# Designing a minibinder against dipicolinate synthase subunit B

The target is dipicolinate synthase subunit B from Bacillota.

Target sequence: MKNKHILFGICGSFCNHQAILKQLKKLCMDNDVQVIVSENVYTCDTRFFKHDEFLKTLETISTHKVWHTIIEAEAIGPSNQQDIMVIAPMSATVAAKLANGIYDHPITLAAKAMLRNGKNIVFGIATNDGLGISGVNIMKLLSFKQFYAIPFRQDAPFQKERSVVAKWELLEESLDQALINKQLQPLLLGSKQ

Starting binder: GEEIILSNFSVFVAESEEDGEEIYLAFARYNGKVYDFEFPAADGLSKDEIFEEVKEAIRELNQ

Co-folded model of the target and the binder:
């Protein structure tokens, strides 16, 4: 895809961030990408994750300041500047909120604005309970017009039997298909390997 | 060589997808292009040393 305005939402699945940065860089080569992040990504530090270094990396790649506020998300609707949204990774919490029409978070409010403007949303799930209670919300999202998934698989079927993760390398192709109202197939992949 | 002036530079700690080892991911913008580099954390490079390595690598890529 080329010359699109992409809204890129990032939730706090910290082990996926290397793969997400690779995909973000690839998209930014030919497109205008605005990043919006969850509260955890904006404020949380761990032993191996420093939020300000990650935010600086996102801004280096995209050339835009990272959005994280309700006020920034509220501007998306009236401006109608975005062609498509991707949420990668999407947390179980954001999936639950979107599946149930709850738009009280910057990423979920941004998604509502995109839906109201008639734009499609691609999501990459990453959660340890994707074949558990979160699976209901994932399947509900797949039943909605305008939602498309990045194909996903069990990442650790013997250690974390309910865990699923999107194949991040398929992110751009998922966006290409969603722009023509199609779900990239096959959606359900074999185990990682 | 000539001094490379980066418009942006960042270093982020991550786990390698291949072996799970700790790596530094460095991103730099130079002349409108984004470059990325990986450094094993075991090499013990500081952020300043990574910055100089990145500038040299970009110089070589633009010869």

All structures here are predicted, and every binding outcome is computed from them rather than measured.

## The binder's first two strands

The first variant has asparagine in place of Val11 and glycine in place of Arg29. Computed binding goes down. Neither it nor the starting design settles into a reliable pose, so contacts cannot explain the loss, and neither mutation can be singled out.

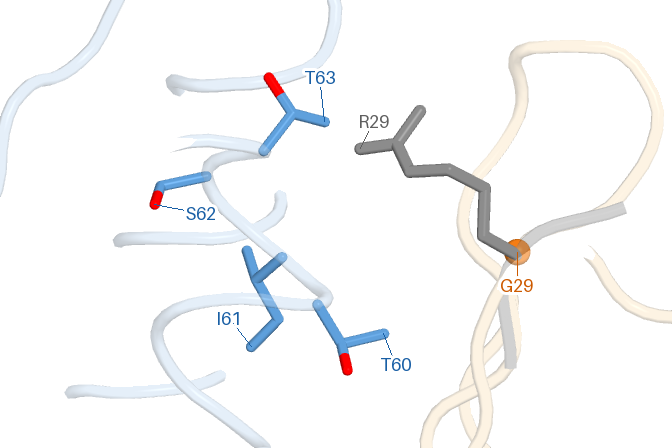
Glycine in place of binder Arg29, shown with target Thr60, Ile61, Ser62 and Thr63; the old side chain is gray, the new one orange and the target blue. Only one of the repeated predictions is pictured each time, with dashes for its possible hydrogen bonds; the text goes by what most predictions agree on, which may be fewer bonds.

With methionine in place of Phe27, on the second strand, predicted affinity is lower than at the start. A flat aromatic ring becomes a flexible chain, but the binder's placement is too uncertain to say what that changes.

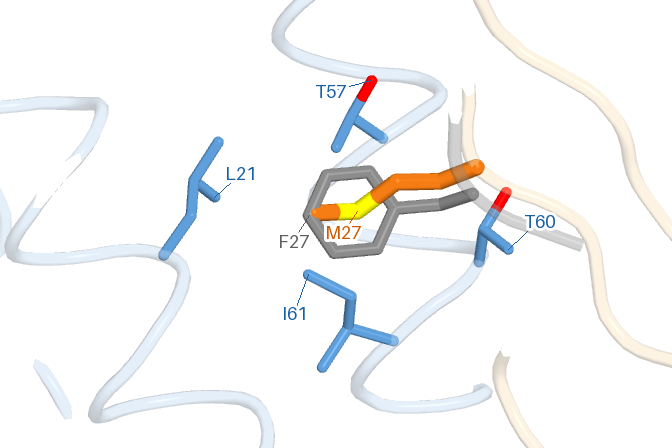
Methionine in place of binder Phe27, with target Leu21, Thr57, Thr60 and Ile61.

Tyrosine in place of Arg29 gives a predicted loss. This trades a positive charge for an aromatic ring, again without a dependable pose to interpret.

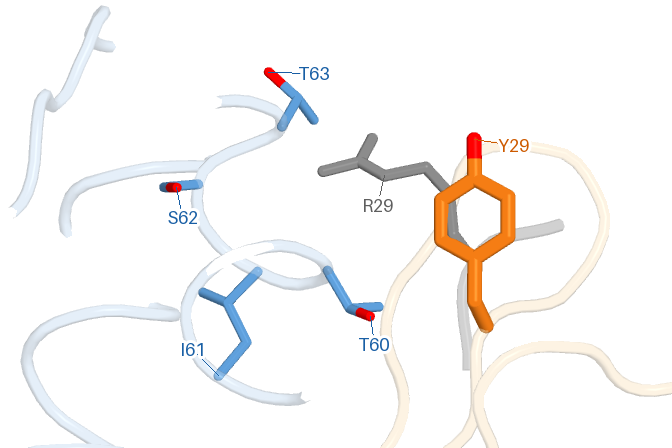
Tyrosine in place of binder Arg29, with target Thr60, Ile61, Ser62 and Thr63.

On the first strand, glutamine in place of Ser10 sends computed binding down. The side chain stays polar and grows longer, and the docking remains unresolved. The starting design is still the running best.

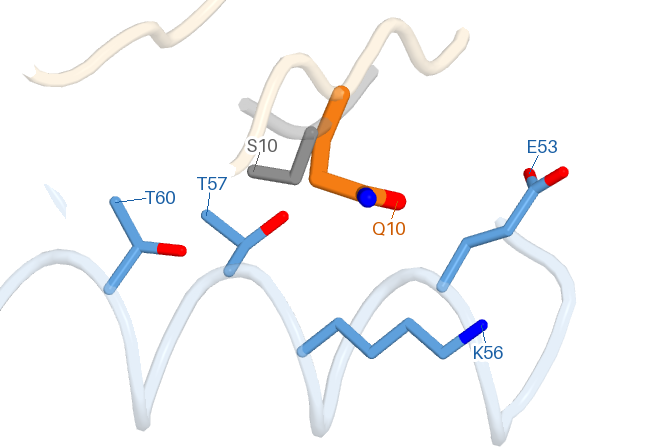
Glutamine in place of binder Ser10, with target Glu53, Lys56, Thr57 and Thr60.

## The third strand and the middle of the first

Next comes leucine in place of Val34, on the third strand, and the result is a large predicted gain. The binder now has a well-defined pose, with Leu34 resting against target Lys25, Thr60 and Ile61. Isoleucine, threonine's methyl group and lysine's hydrocarbon stem all offer nonpolar surface, which leucine probably reaches better than the shorter valine. This variant becomes the running best.

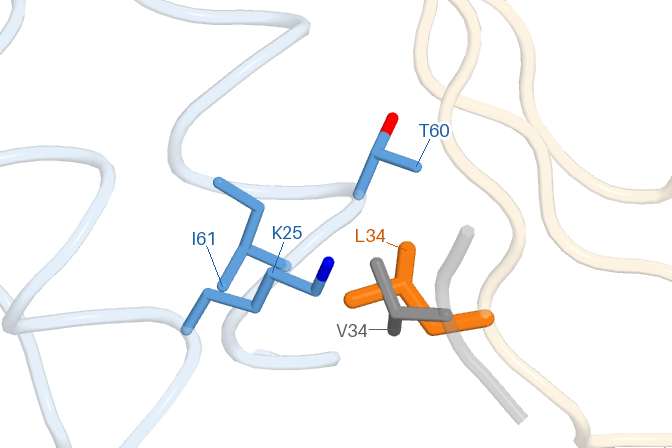
Leucine in place of binder Val34, with target Lys25, Thr60 and Ile61.

Two positions along, tyrosine in place of Asp36 makes predicted affinity far lower. Asp36 lies against target Lys25 and forms a salt bridge with it, whereas the tyrosine variant has no trustworthy pose. Tyrosine cannot keep the charge pair, and its ring may be too bulky here.

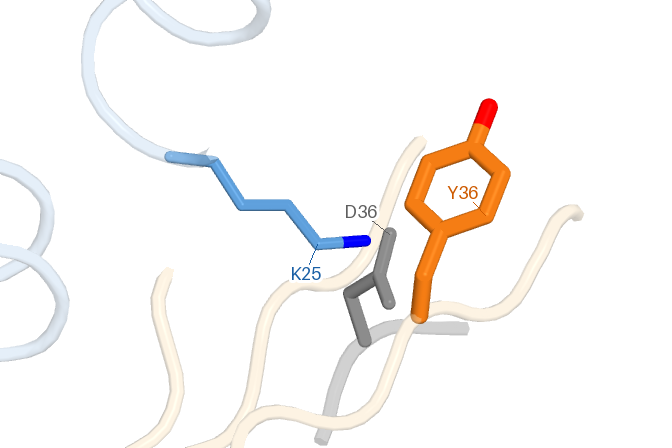
Tyrosine in place of binder Asp36, overlaid on the earlier design's pose, with target Lys25.

What about glutamate in place of Asp36? Computed binding goes down. The salt bridge to target Lys25 survives, but the packing against that lysine does not. Contacts around target Gln18 also shift: binder Ala14 and Glu15 lose theirs, while binder Glu17 packs against Gln18 and hydrogen-bonds to it and to the target's Ala19 backbone. Keeping the charge is evidently not enough, and the extra length may disturb the fit.

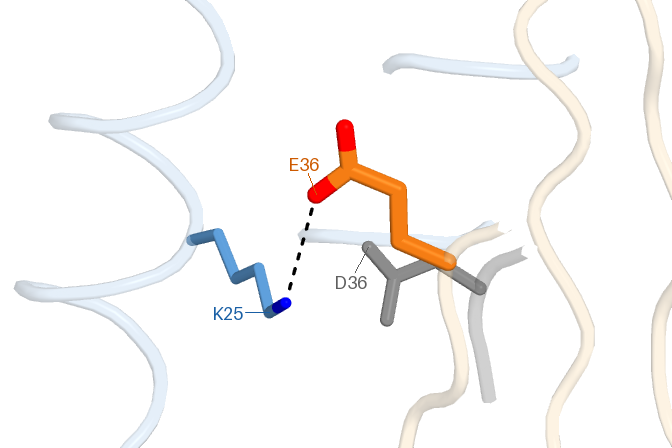
Glutamate in place of binder Asp36, with target Lys25.

Tyrosine in place of Val11, on the first strand, brings a predicted loss. The Val11 backbone hydrogen-bonds to target Glu53, which Tyr11 only grazes. Binder Phe12 also loses its packing on target Phe54, and binder Phe27 comes off target Thr60. The larger residue seems to unsettle the way the sheet sits.

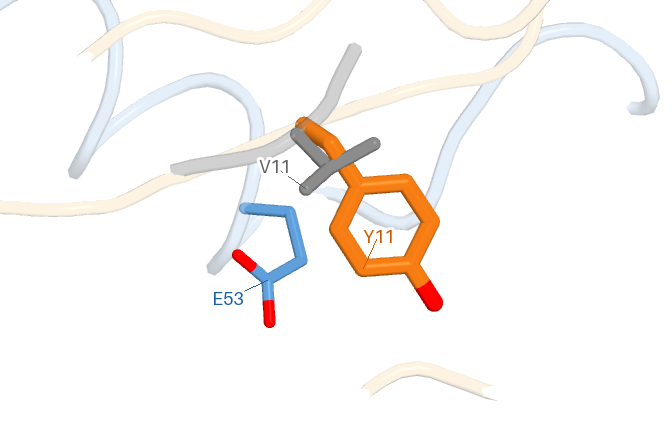
Tyrosine in place of binder Val11, with target Glu53.

With glycine in place of Asp36, predicted affinity is higher. The salt bridge is gone, and Gly36 hardly meets target Lys25. Elsewhere, binder Phe12 gains packing on target Glu53, while target Gln18 picks up packing from binder Leu25 and a hydrogen bond from the binder's Glu17 backbone. In exchange, the Val11 backbone bond to Glu53 disappears, as do the Ala14 and Glu15 contacts with Gln18.

Taken together, tyrosine, glutamate and glycine suggest that room matters more than charge at position 36, perhaps because it lets the sheet settle differently. Gly36 joins Leu34 in the running best.

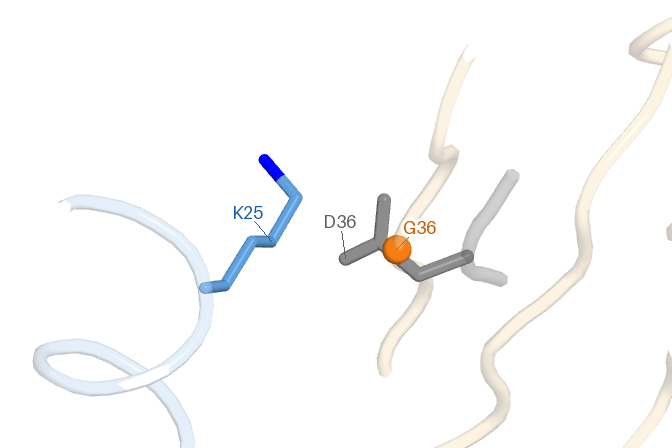
Glycine in place of binder Asp36, with target Lys25.

## The ends of the first strand

Phenylalanine in place of Ser16 takes computed binding down sharply. Serine only brushes target Gln18, whereas the ring packs against it, and binder Phe12 gains contact with target Thr57. However, the binder's Glu17 backbone loses its hydrogen bond to Gln18. The ring may displace a useful polar contact, a reminder that added packing need not help.

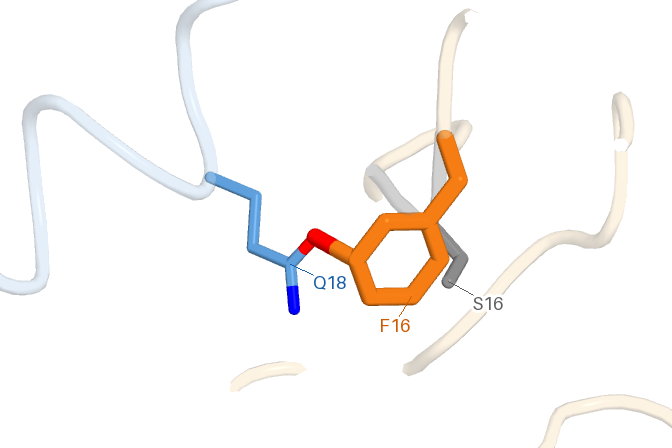
Phenylalanine in place of binder Ser16, with target Gln18.

The next variant combines arginine in place of Asn8 with lysine in place of Glu15, for a predicted gain. Asn8 packs on target Thr60, and the longer arginine keeps that contact while also reaching Thr63. Glu15 has only glancing contact with target Cys15, Gln18 and Phe48, and Lys15 likewise just skims Gln18 and Phe48.

Arginine's reach could help, as could making this acidic binder less negative, but neither mutation is tested alone. Both are carried into the running best.

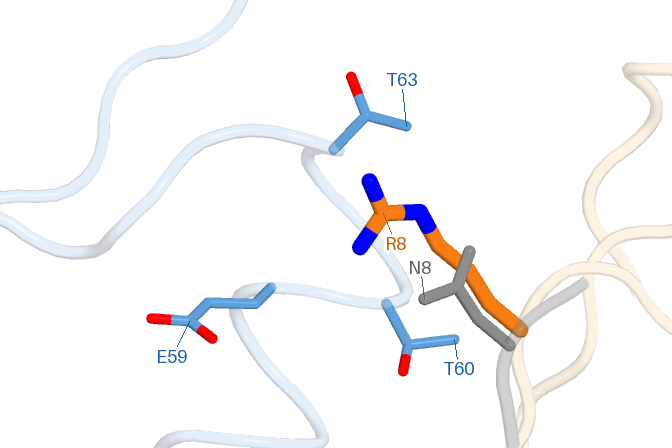
Arginine in place of binder Asn8, with target Glu59, Thr60 and Thr63.

## Around the sheet and on the binder's helix

Leucine in place of Glu22, on the second strand, leaves predicted affinity about the same. Glutamate scarcely reaches target Phe48, while leucine packs on it, a natural pairing of nonpolar groups. Binder Val13 also gains packing on target Phe49, and binder Ile23 on target Gln18. These additions bring no clear computed benefit, so Glu22 stays.

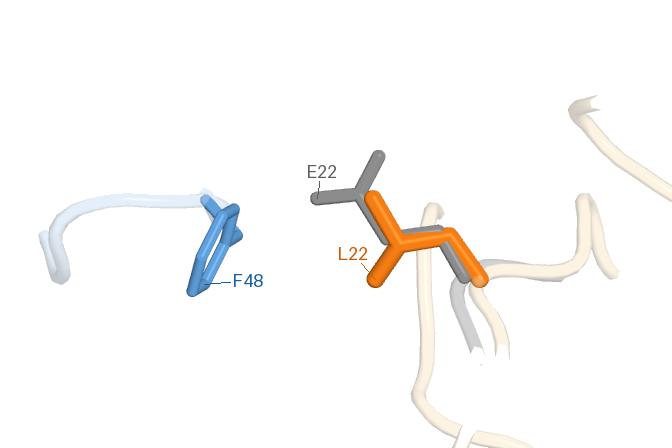
Leucine in place of binder Glu22, with target Phe48.

Pairing phenylalanine in place of Leu34 with aspartate in place of Lys47 produces a large predicted loss. In the running best, Leu34 packs on target Lys25 and Ile61, and Lys47, on the binder's helix, forms a salt bridge with target Glu53. The variant has no convincing pose. The ring may overfill leucine's spot, and aspartate could repel Glu53, but the two effects cannot be separated.

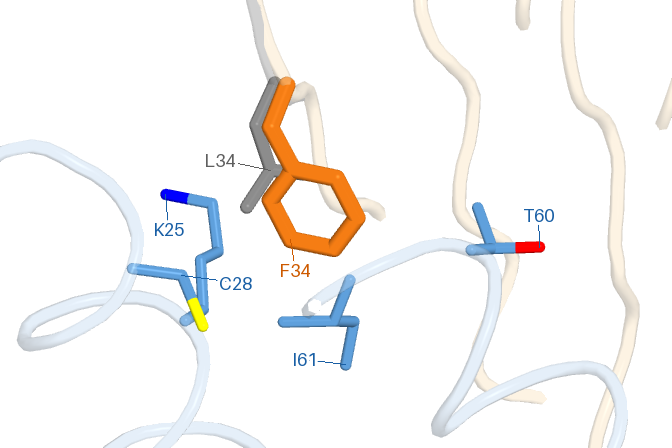
Phenylalanine in place of binder Leu34, overlaid on the earlier design's pose, with target Lys25, Cys28, Thr60 and Ile61.

With glutamate in place of Ser10 and tyrosine in place of Lys47, computed binding goes down a long way. Ser10 fits against target Lys56 and Thr57 and hydrogen-bonds to Thr57, while Lys47 pairs with Glu53. After the mutations, the binder can no longer be placed with confidence. Glutamate may be too long for serine's niche, as glutamine may be, and tyrosine cannot supply the salt bridge. Either or both could be responsible.

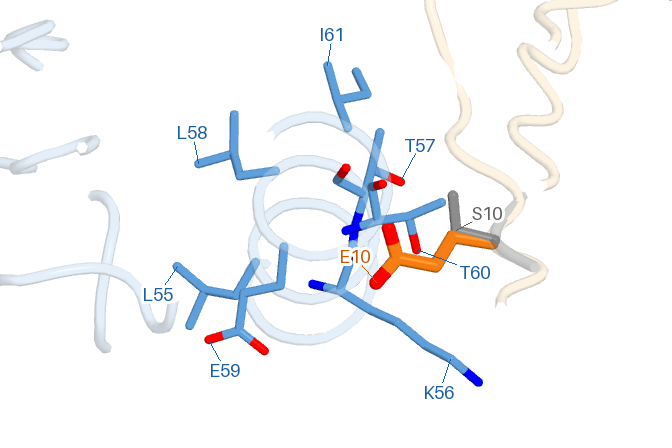
Glutamate in place of binder Ser10, overlaid on the earlier design's pose, with target residues Leu55 through Ile61.

For isoleucine in place of Glu22, predicted affinity is lower. Glutamate's faint contact with target Phe48 gives way to no consistent target contact at all, although binder Ile23 gains packing on target Gln18. Isoleucine branches closer to the backbone than leucine and may reach Phe48 less easily. Neither nonpolar residue improves on glutamate.

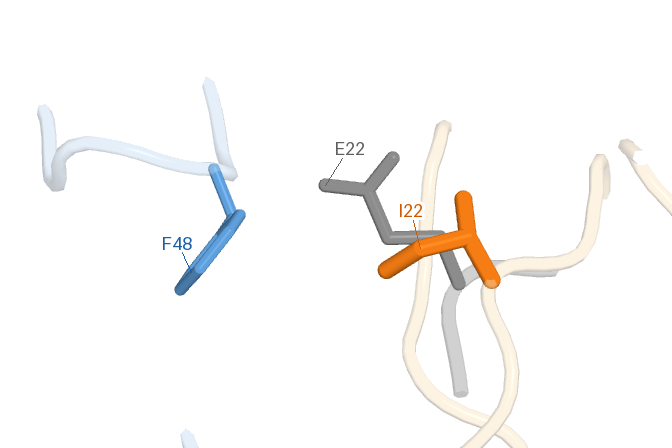
Isoleucine in place of binder Glu22, with target Phe48.

## What the target wants from a binder

The best design overall carries Arg8, Lys15, Leu34 and Gly36. It has a confidently modelled interface and far higher predicted affinity than the start.

Final binder: GEEIILSRFSVFVAKSEEDGEEIYLAFARYNGKLYGFEFPAADGLSKDEIFEEVKEAIRELNQ

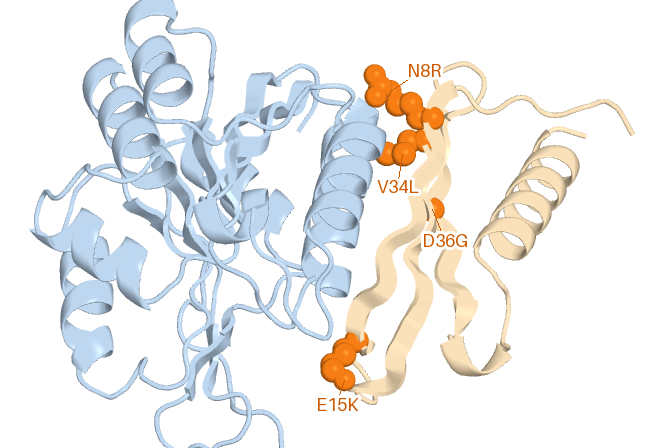
The final complex, with the target pale blue, the binder pale orange and side chains that differ from the start as orange spheres.

The predictions favor a sheet that lays nonpolar side chains against the target's helices. Binder Phe12 covers target His17, Leu21, Phe49, Glu53 and Phe54, and binder Phe27 covers Leu21, Lys25, Thr57 and Ile61. Position 34 suits a medium-sized aliphatic residue, with leucine against target Lys25 and Ile61, while position 36 does best with no side chain.

Polar contacts surround this core. Small Ser10 hydrogen-bonds to target Thr57, and positive Lys47 pairs with target Glu53, although neither is changed alone in a well-posed design. Arg29 hydrogen-bonds to the target backbone at Thr60 and Ile61, and both it and Arg8 use their length to reach Thr63. Target Gln18 takes hydrogen bonds from binder Glu38 and the Glu17 backbone, plus packing from binder Leu25. The negative charge of binder Glu17 sits near target Glu169, a possible weakness that remains untested.

The predictions argue against aromatic bulk at binder positions 11, 16 and 36, and against replacing Phe27 with methionine or Arg29 with tyrosine. They show no advantage for a nonpolar residue at 22. More tentatively, they favor keeping position 10 small and position 47 positive.